A minibinder on the loops of a Streptomyces ribonuclease domain

The surface that this binder covered, on a ribonuclease domain-containing protein from Streptomyces violascens, was made mostly of loops. It was rich in arginine and lysine, with a few acidic residues, exposed stretches of backbone and a tryptophan among them. The binder was a helical protein of 92 residues. All the structures and outcomes described here came from computation, and none was measured in an experiment.

The target's sequence was: MAEAPLRGHISASALARPGATAACRASAAVPQRACDTLVKIDAGQWPPADAPGTKGGTSWPNRDQALRVADDGGKPIRYQEWDVNPKQPGKSRDGEGIVTGDDGSAWYSADNSRGFARMR

The binder began as: QLSKEEARELLEEIIRKIELFEQGLLSSEALRDYLAVAAKKLKQANLPASYQEAFSELFAKYDDAHRKGEKNVIYYVADELKDMAKEALAIL

The binder met the target with its third and fourth helices and the loop between them. At one end of the interface, binder residues 70 to 75 faced the target's W60, R63, D64, S113 and R114. Further along, the fourth helix crossed the target's K55 and R93, and both helices reached the target loop from K87 to S92. Each design carried one substitution and was compared with the reference, meaning the best design up to that point.

The first design, N72→D at the start of the fourth helix, scored above the starting binder. The asparagine had rested against the target's W60, R63 and S113 and made a hydrogen bond to the backbone of R63. Aspartate kept that bond and the contacts with W60 and R63. It left S113 for the target's D64, forming a hydrogen bond to it through its own backbone, although this brought two acids close together. Nearby, the binder's own D64 gained a salt bridge to the target's R114, which also came near the binder's K68. An acid of the same size probably suited this arginine-flanked site, and D72 became part of the reference.

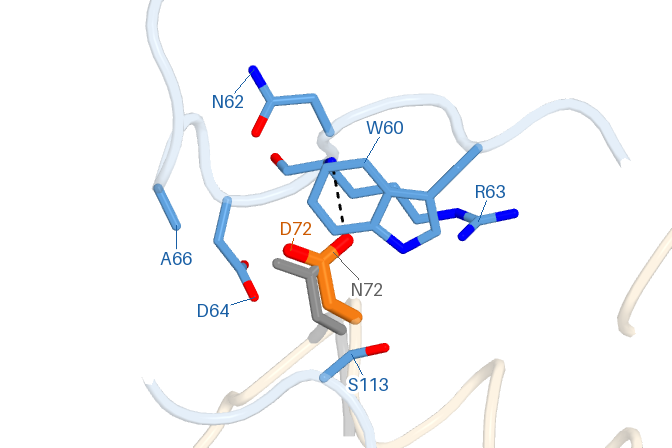
N72→D beside the target's W60, R63, D64 and S113, with the old side chain in gray, the new one in orange and target residues in blue. Only one of the repeated predictions is pictured each time, with dashes for its possible hydrogen bonds; the text follows the consensus of the predictions, so the two can differ.

At the same position, D72→Y was predicted to weaken binding greatly. Tyrosine lay against the target's D64 and S113, but the hydrogen bonds to R63 and D64 disappeared, along with the contact with W60. The binder's K71 also came away from R63. The likely lesson was that a bulky ring could not sit where a short polar side chain had reached the target's backbone.

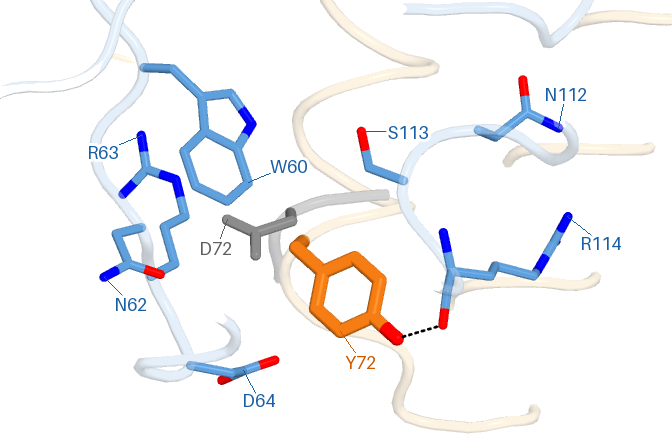
D72→Y with the target's W60, R63, D64, S113 and R114.

One turn along the helix, Y75→M underperformed the reference in silico. Both side chains touched the target's R63, though with methionine the binder's Y76 lost touch with the target's G95. A flat aromatic ring can offer an arginine a broad face, which a flexible methionine may have matched poorly.

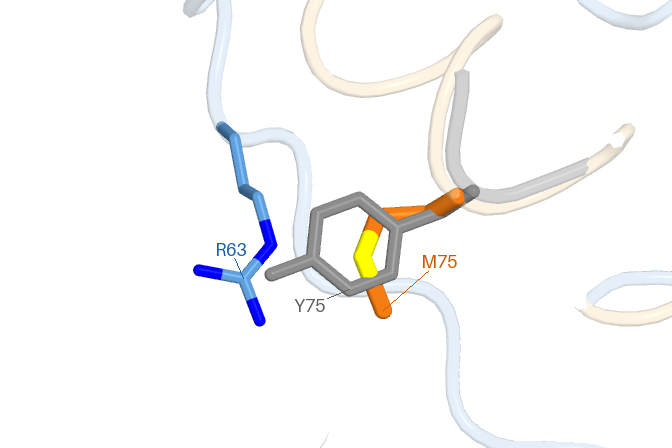
Y75→M next to the target's R63.

With D79→T, in the middle of the fourth helix, predicted affinity was lower. The aspartate had formed a salt bridge with the target's K55, whereas threonine only grazed that lysine. The binder's D83 lost its bridge to K55 as well. Removing an acid from this basic neighborhood was the plausible cost, and threonine is also a mediocre helix former.

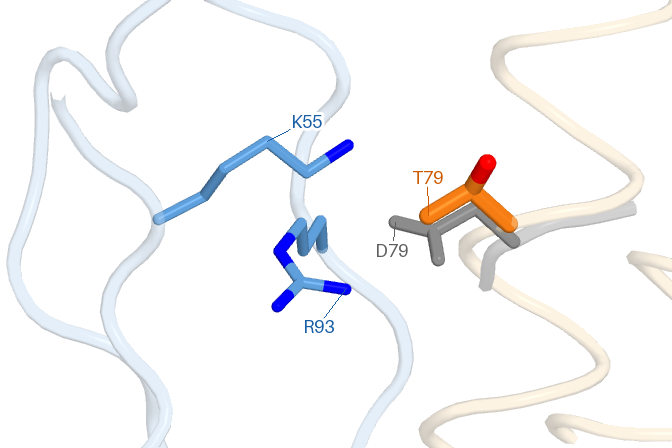
D79→T with the target's K55 and R93.

On the third helix, Y51→D made the binder less likely to bind, by the model. Tyrosine had covered the target's G90, which aspartate scarcely reached. The hydrogen bonds from the binder's S50 to the G90 backbone and from its E57 to the target's S92 went too. Glycine leaves its backbone exposed, and a large ring lying over it may have held this helix against the loop.

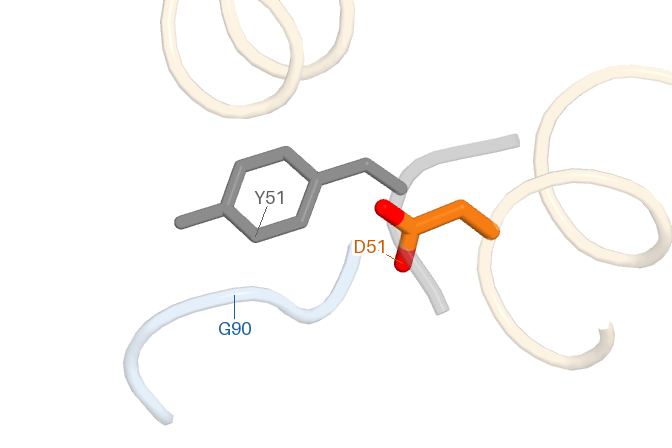
Y51→D near the target's G90.

Late in the fourth helix, E87→H scored far below the reference. Glutamate had paired with the target's K87 while hydrogen bonding to the backbone of G90, and histidine only brushed those residues. The binder's S50 and E57 again lost their hydrogen bonds. Its D83 switched from the target's K55 to K87, and its E80 gained a salt bridge to the target's R93, but these did not compensate. A long acid appeared to anchor this end in a way that a mostly neutral ring could not.

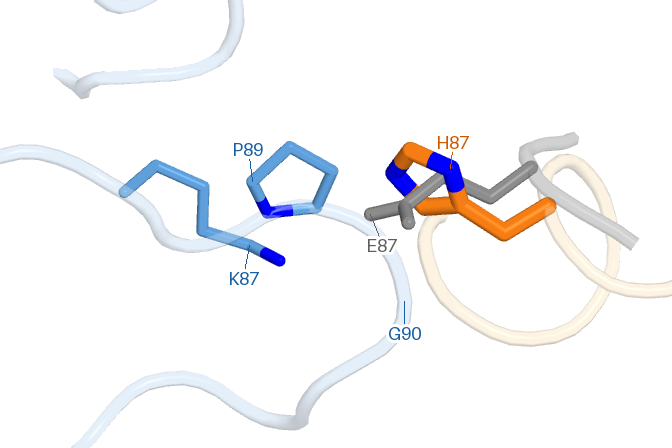
E87→H with the target's K87, P89 and G90.

In the loop between the two helices, G69→S left predicted affinity about the same. Glycine and serine alike made only glancing contact with the target's D64, so the added hydroxyl seemed to have little to work with. The reference kept its glycine.

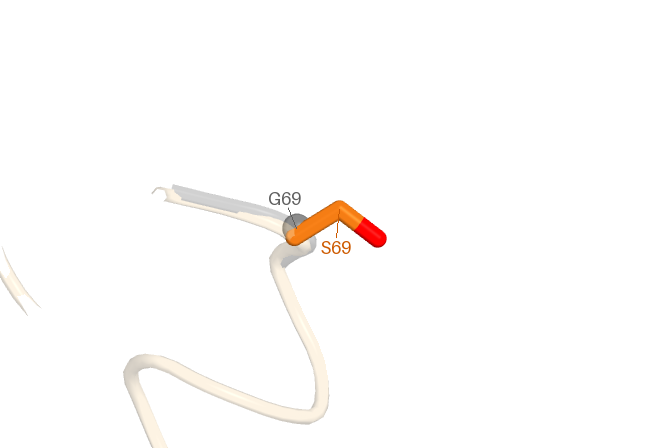
G69→S, with no target residue close enough to be drawn.

Back on the fourth helix, E80→D outperformed the reference in silico by a wide margin. Glutamate had leaned on the target's R93 and made a hydrogen bond to its backbone. Aspartate, shorter by a methylene, kept both interactions, settled against the target's S92 and formed a salt bridge with R93. The shorter side chain probably fitted more snugly against this loop. The new reference carried both D72 and D80.

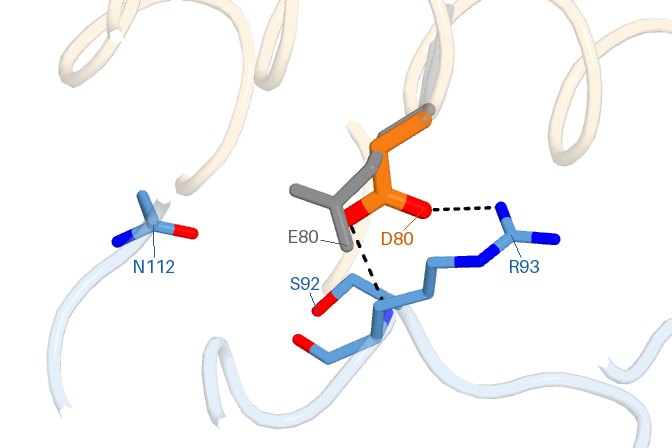
E80→D with the target's S92, R93 and N112.

The substitution K61→F, on the third helix, was predicted to weaken binding. Lysine had hardly met the target's N112, while phenylalanine pressed against both N112 and R114. In exchange, contacts were lost between the binder's A54 and the target's S92, the binder's D72 and the target's D64, and the binder's Y76 and the target's G95. The ring may have made room for itself by nudging the binder out of a better fit.

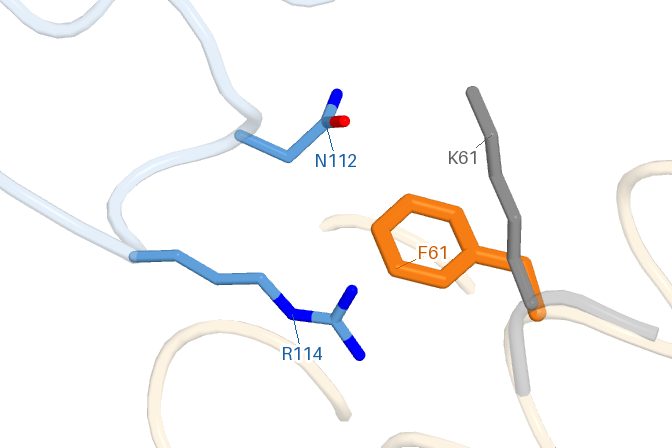
K61→F beside the target's N112 and R114.

Returning to position 80, D80→N scored about level with the reference. Asparagine gave up the salt bridge to the target's R93 and the contact with S92, but still lay against R93 and bonded to its backbone. Since a neutral residue of the same size did about as well, the earlier gain over glutamate probably owed more to length than to the salt bridge. D80 stayed in the reference.

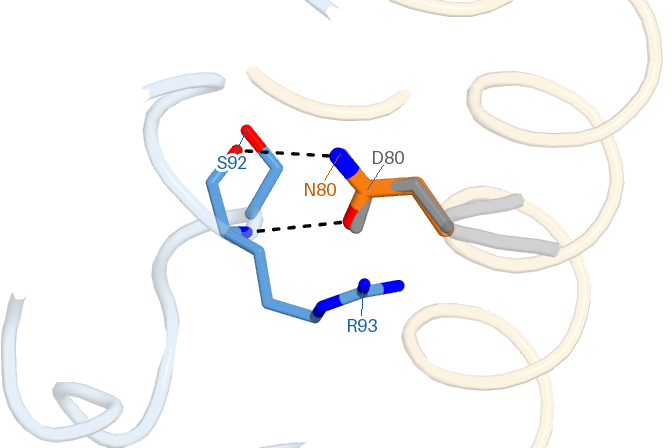
D80→N with the target's S92 and R93.

In the connecting loop, E70→K gave a lower predicted affinity. Glutamate had rested against the target's R114 and formed a salt bridge with it. Lysine left that arginine and only skimmed the target's D64, and the bridge from the binder's D64 to R114 was also lost. A positive charge was probably unwelcome so near the arginine.

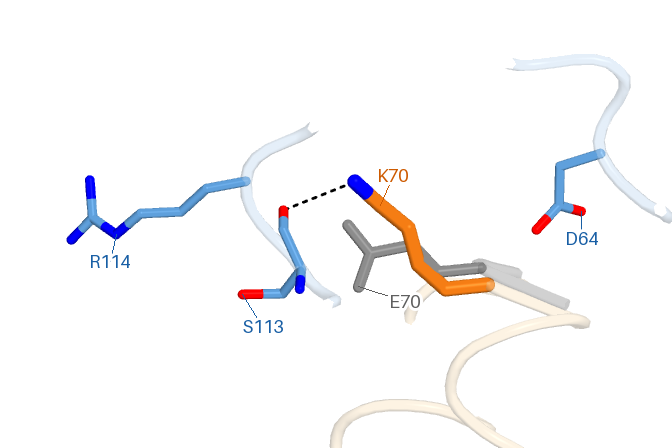
E70→K with the target's D64, S113 and R114.

On the first helix, L11→M made the binder neither more nor less likely to bind, by the model. Neither side chain had any lasting contact with the target, so a neutral result was unsurprising for such a mild exchange. Leucine was retained.

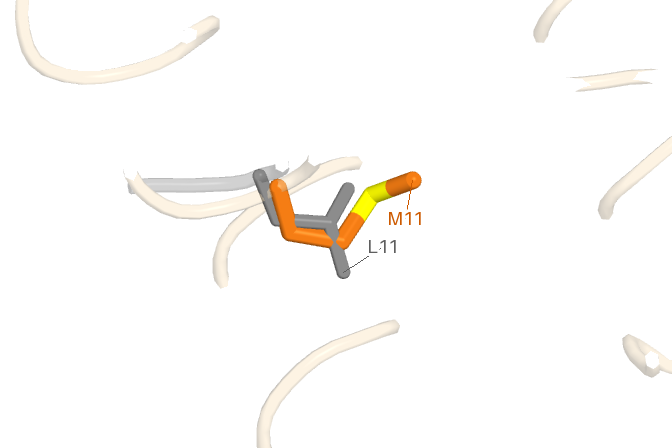
L11→M, with no target residue near enough to be drawn.

Another loop design, E70→W, performed much like the reference in silico. Tryptophan stayed against the target's R114, although the salt bridges to that arginine from position 70 and from the binder's D64 were both gone. An acid was therefore not essential here. Taken with the lysine result, this suggested that the position needed a side chain able to stay beside R114, whether by opposite charge or through an aromatic face. The reference kept E70.

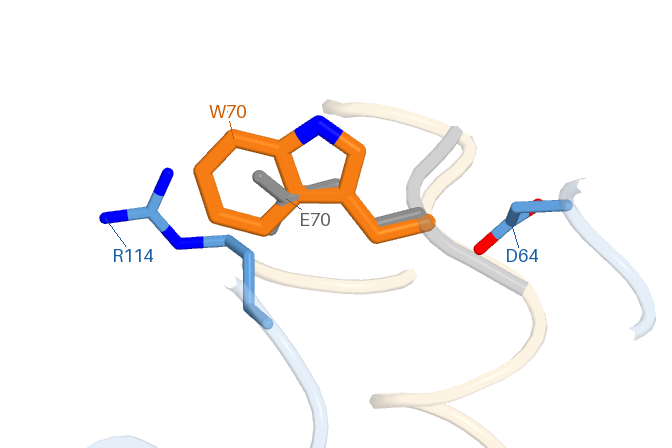
E70→W with the target's D64 and R114.

On the fourth helix, M84→I made no clear difference to predicted binding. Methionine had lain along the target's G90, K91 and S92, and isoleucine kept G90 and K91 while letting go of S92. Either nonpolar side chain seemed to give enough cover, and methionine remained.

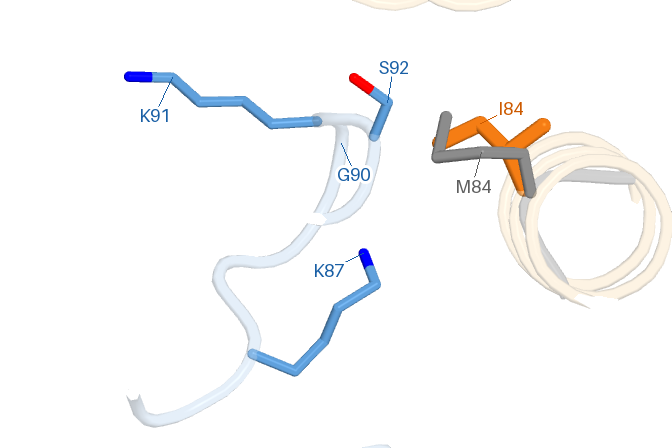
M84→I with the target's K87, G90, K91 and S92.

Tried again, now with D80 present, Y51→D scored below the reference. Aspartate once more fell short of the target's G90, and the binder's S50 lost its hydrogen bond there. This time the binder's A54 also lifted away from the target's K91 and S92. New bonds from the binder's Y76 to the target's G95 and from its D79 to the target's R93 did not offset the loss, which supported the idea that the tyrosine helped seat the third helix.

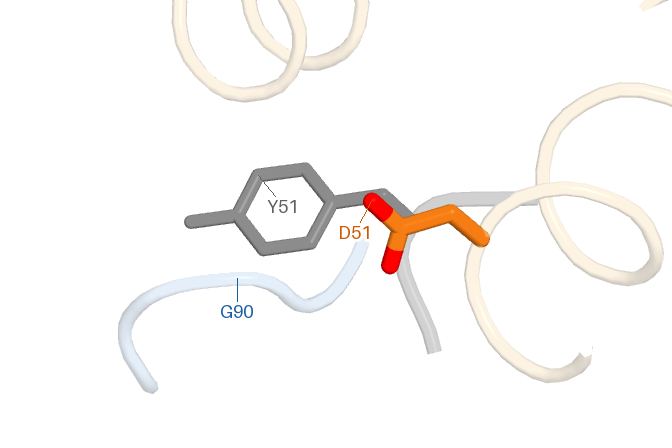
Y51→D in the design carrying D80, near the target's G90.

Near the center of the interface, Y76→K underperformed in silico. Tyrosine had spanned the target's R93, G95 and N112. Lysine kept only the N112 contact and placed its positive charge close to R93. The binder's D80, one turn away, lost its hydrogen bond to the R93 backbone and its contact with S92. Repulsion and the loss of the ring's broad surface could both have contributed.

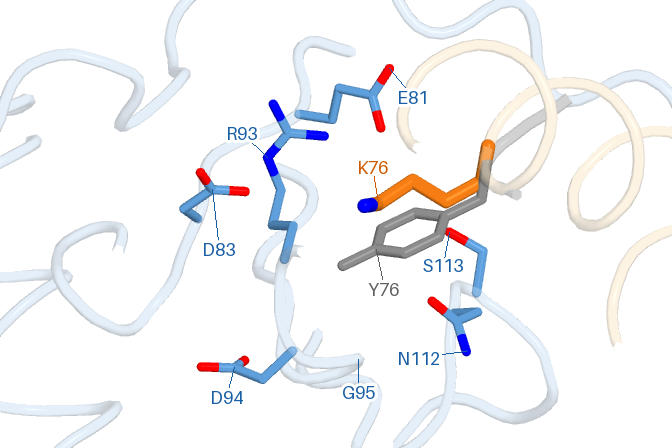
Y76→K with the target's R93, G95, N112 and neighboring residues.

With Y75→F, predicted affinity was essentially unchanged. Phenylalanine lay against the target's R63 just as tyrosine had. Because methionine had done worse here, the useful feature appeared to be the aromatic ring, with the hydroxyl dispensable. The reference kept Y75.

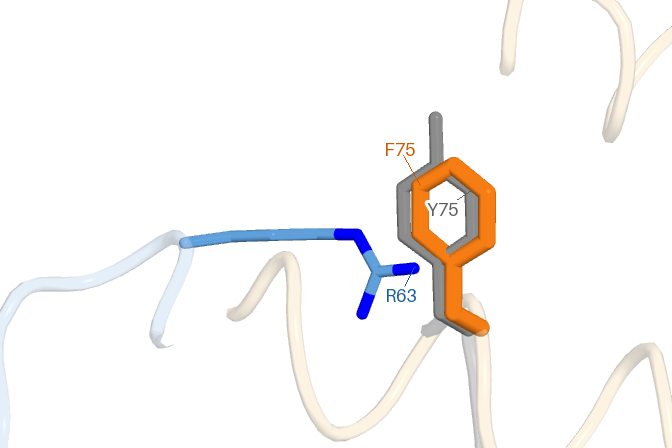
Y75→F next to the target's R63.

The best design overall carried just N72→D and E80→D. It scored far above the starting binder, and its interface was predicted with confidence.

Its sequence was: QLSKEEARELLEEIIRKIELFEQGLLSSEALRDYLAVAAKKLKQANLPASYQEAFSELFAKYDDAHRKGEKDVIYYVADDLKDMAKEALAIL

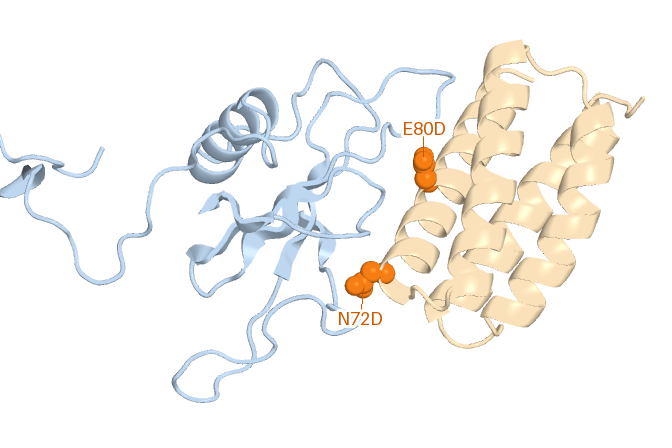
The whole final complex, with the target in pale blue, the binder in pale orange and the side chains that differ from the start as orange spheres.

Taken together, the predictions favored short polar side chains where the fourth helix met the target's backbone: aspartate at binder position 72, by the target's R63, and aspartate or asparagine at 80, by its R93. They favored glutamate at 87, facing the target's K87 and G90. Aspartate was also preferred to threonine at 79, although its salt bridge did not persist in the best design. Aromatic rings were favored at 51 over the target's G90, at 75 against R63, and at 76 across R93, G95 and N112. Position 70 accepted glutamate or tryptophan beside the target's R114, and position 84 accepted methionine or isoleucine.

The predictions argued against lysine at 70 or 76, next to the target's arginines, and against bulky rings at 61 or 72, the longer acid at 80 and histidine at 87. Nor did they reward an acid in place of the ring at 51. On this basic surface, the model favored negative charge only where the side chain also had the size and shape to fit.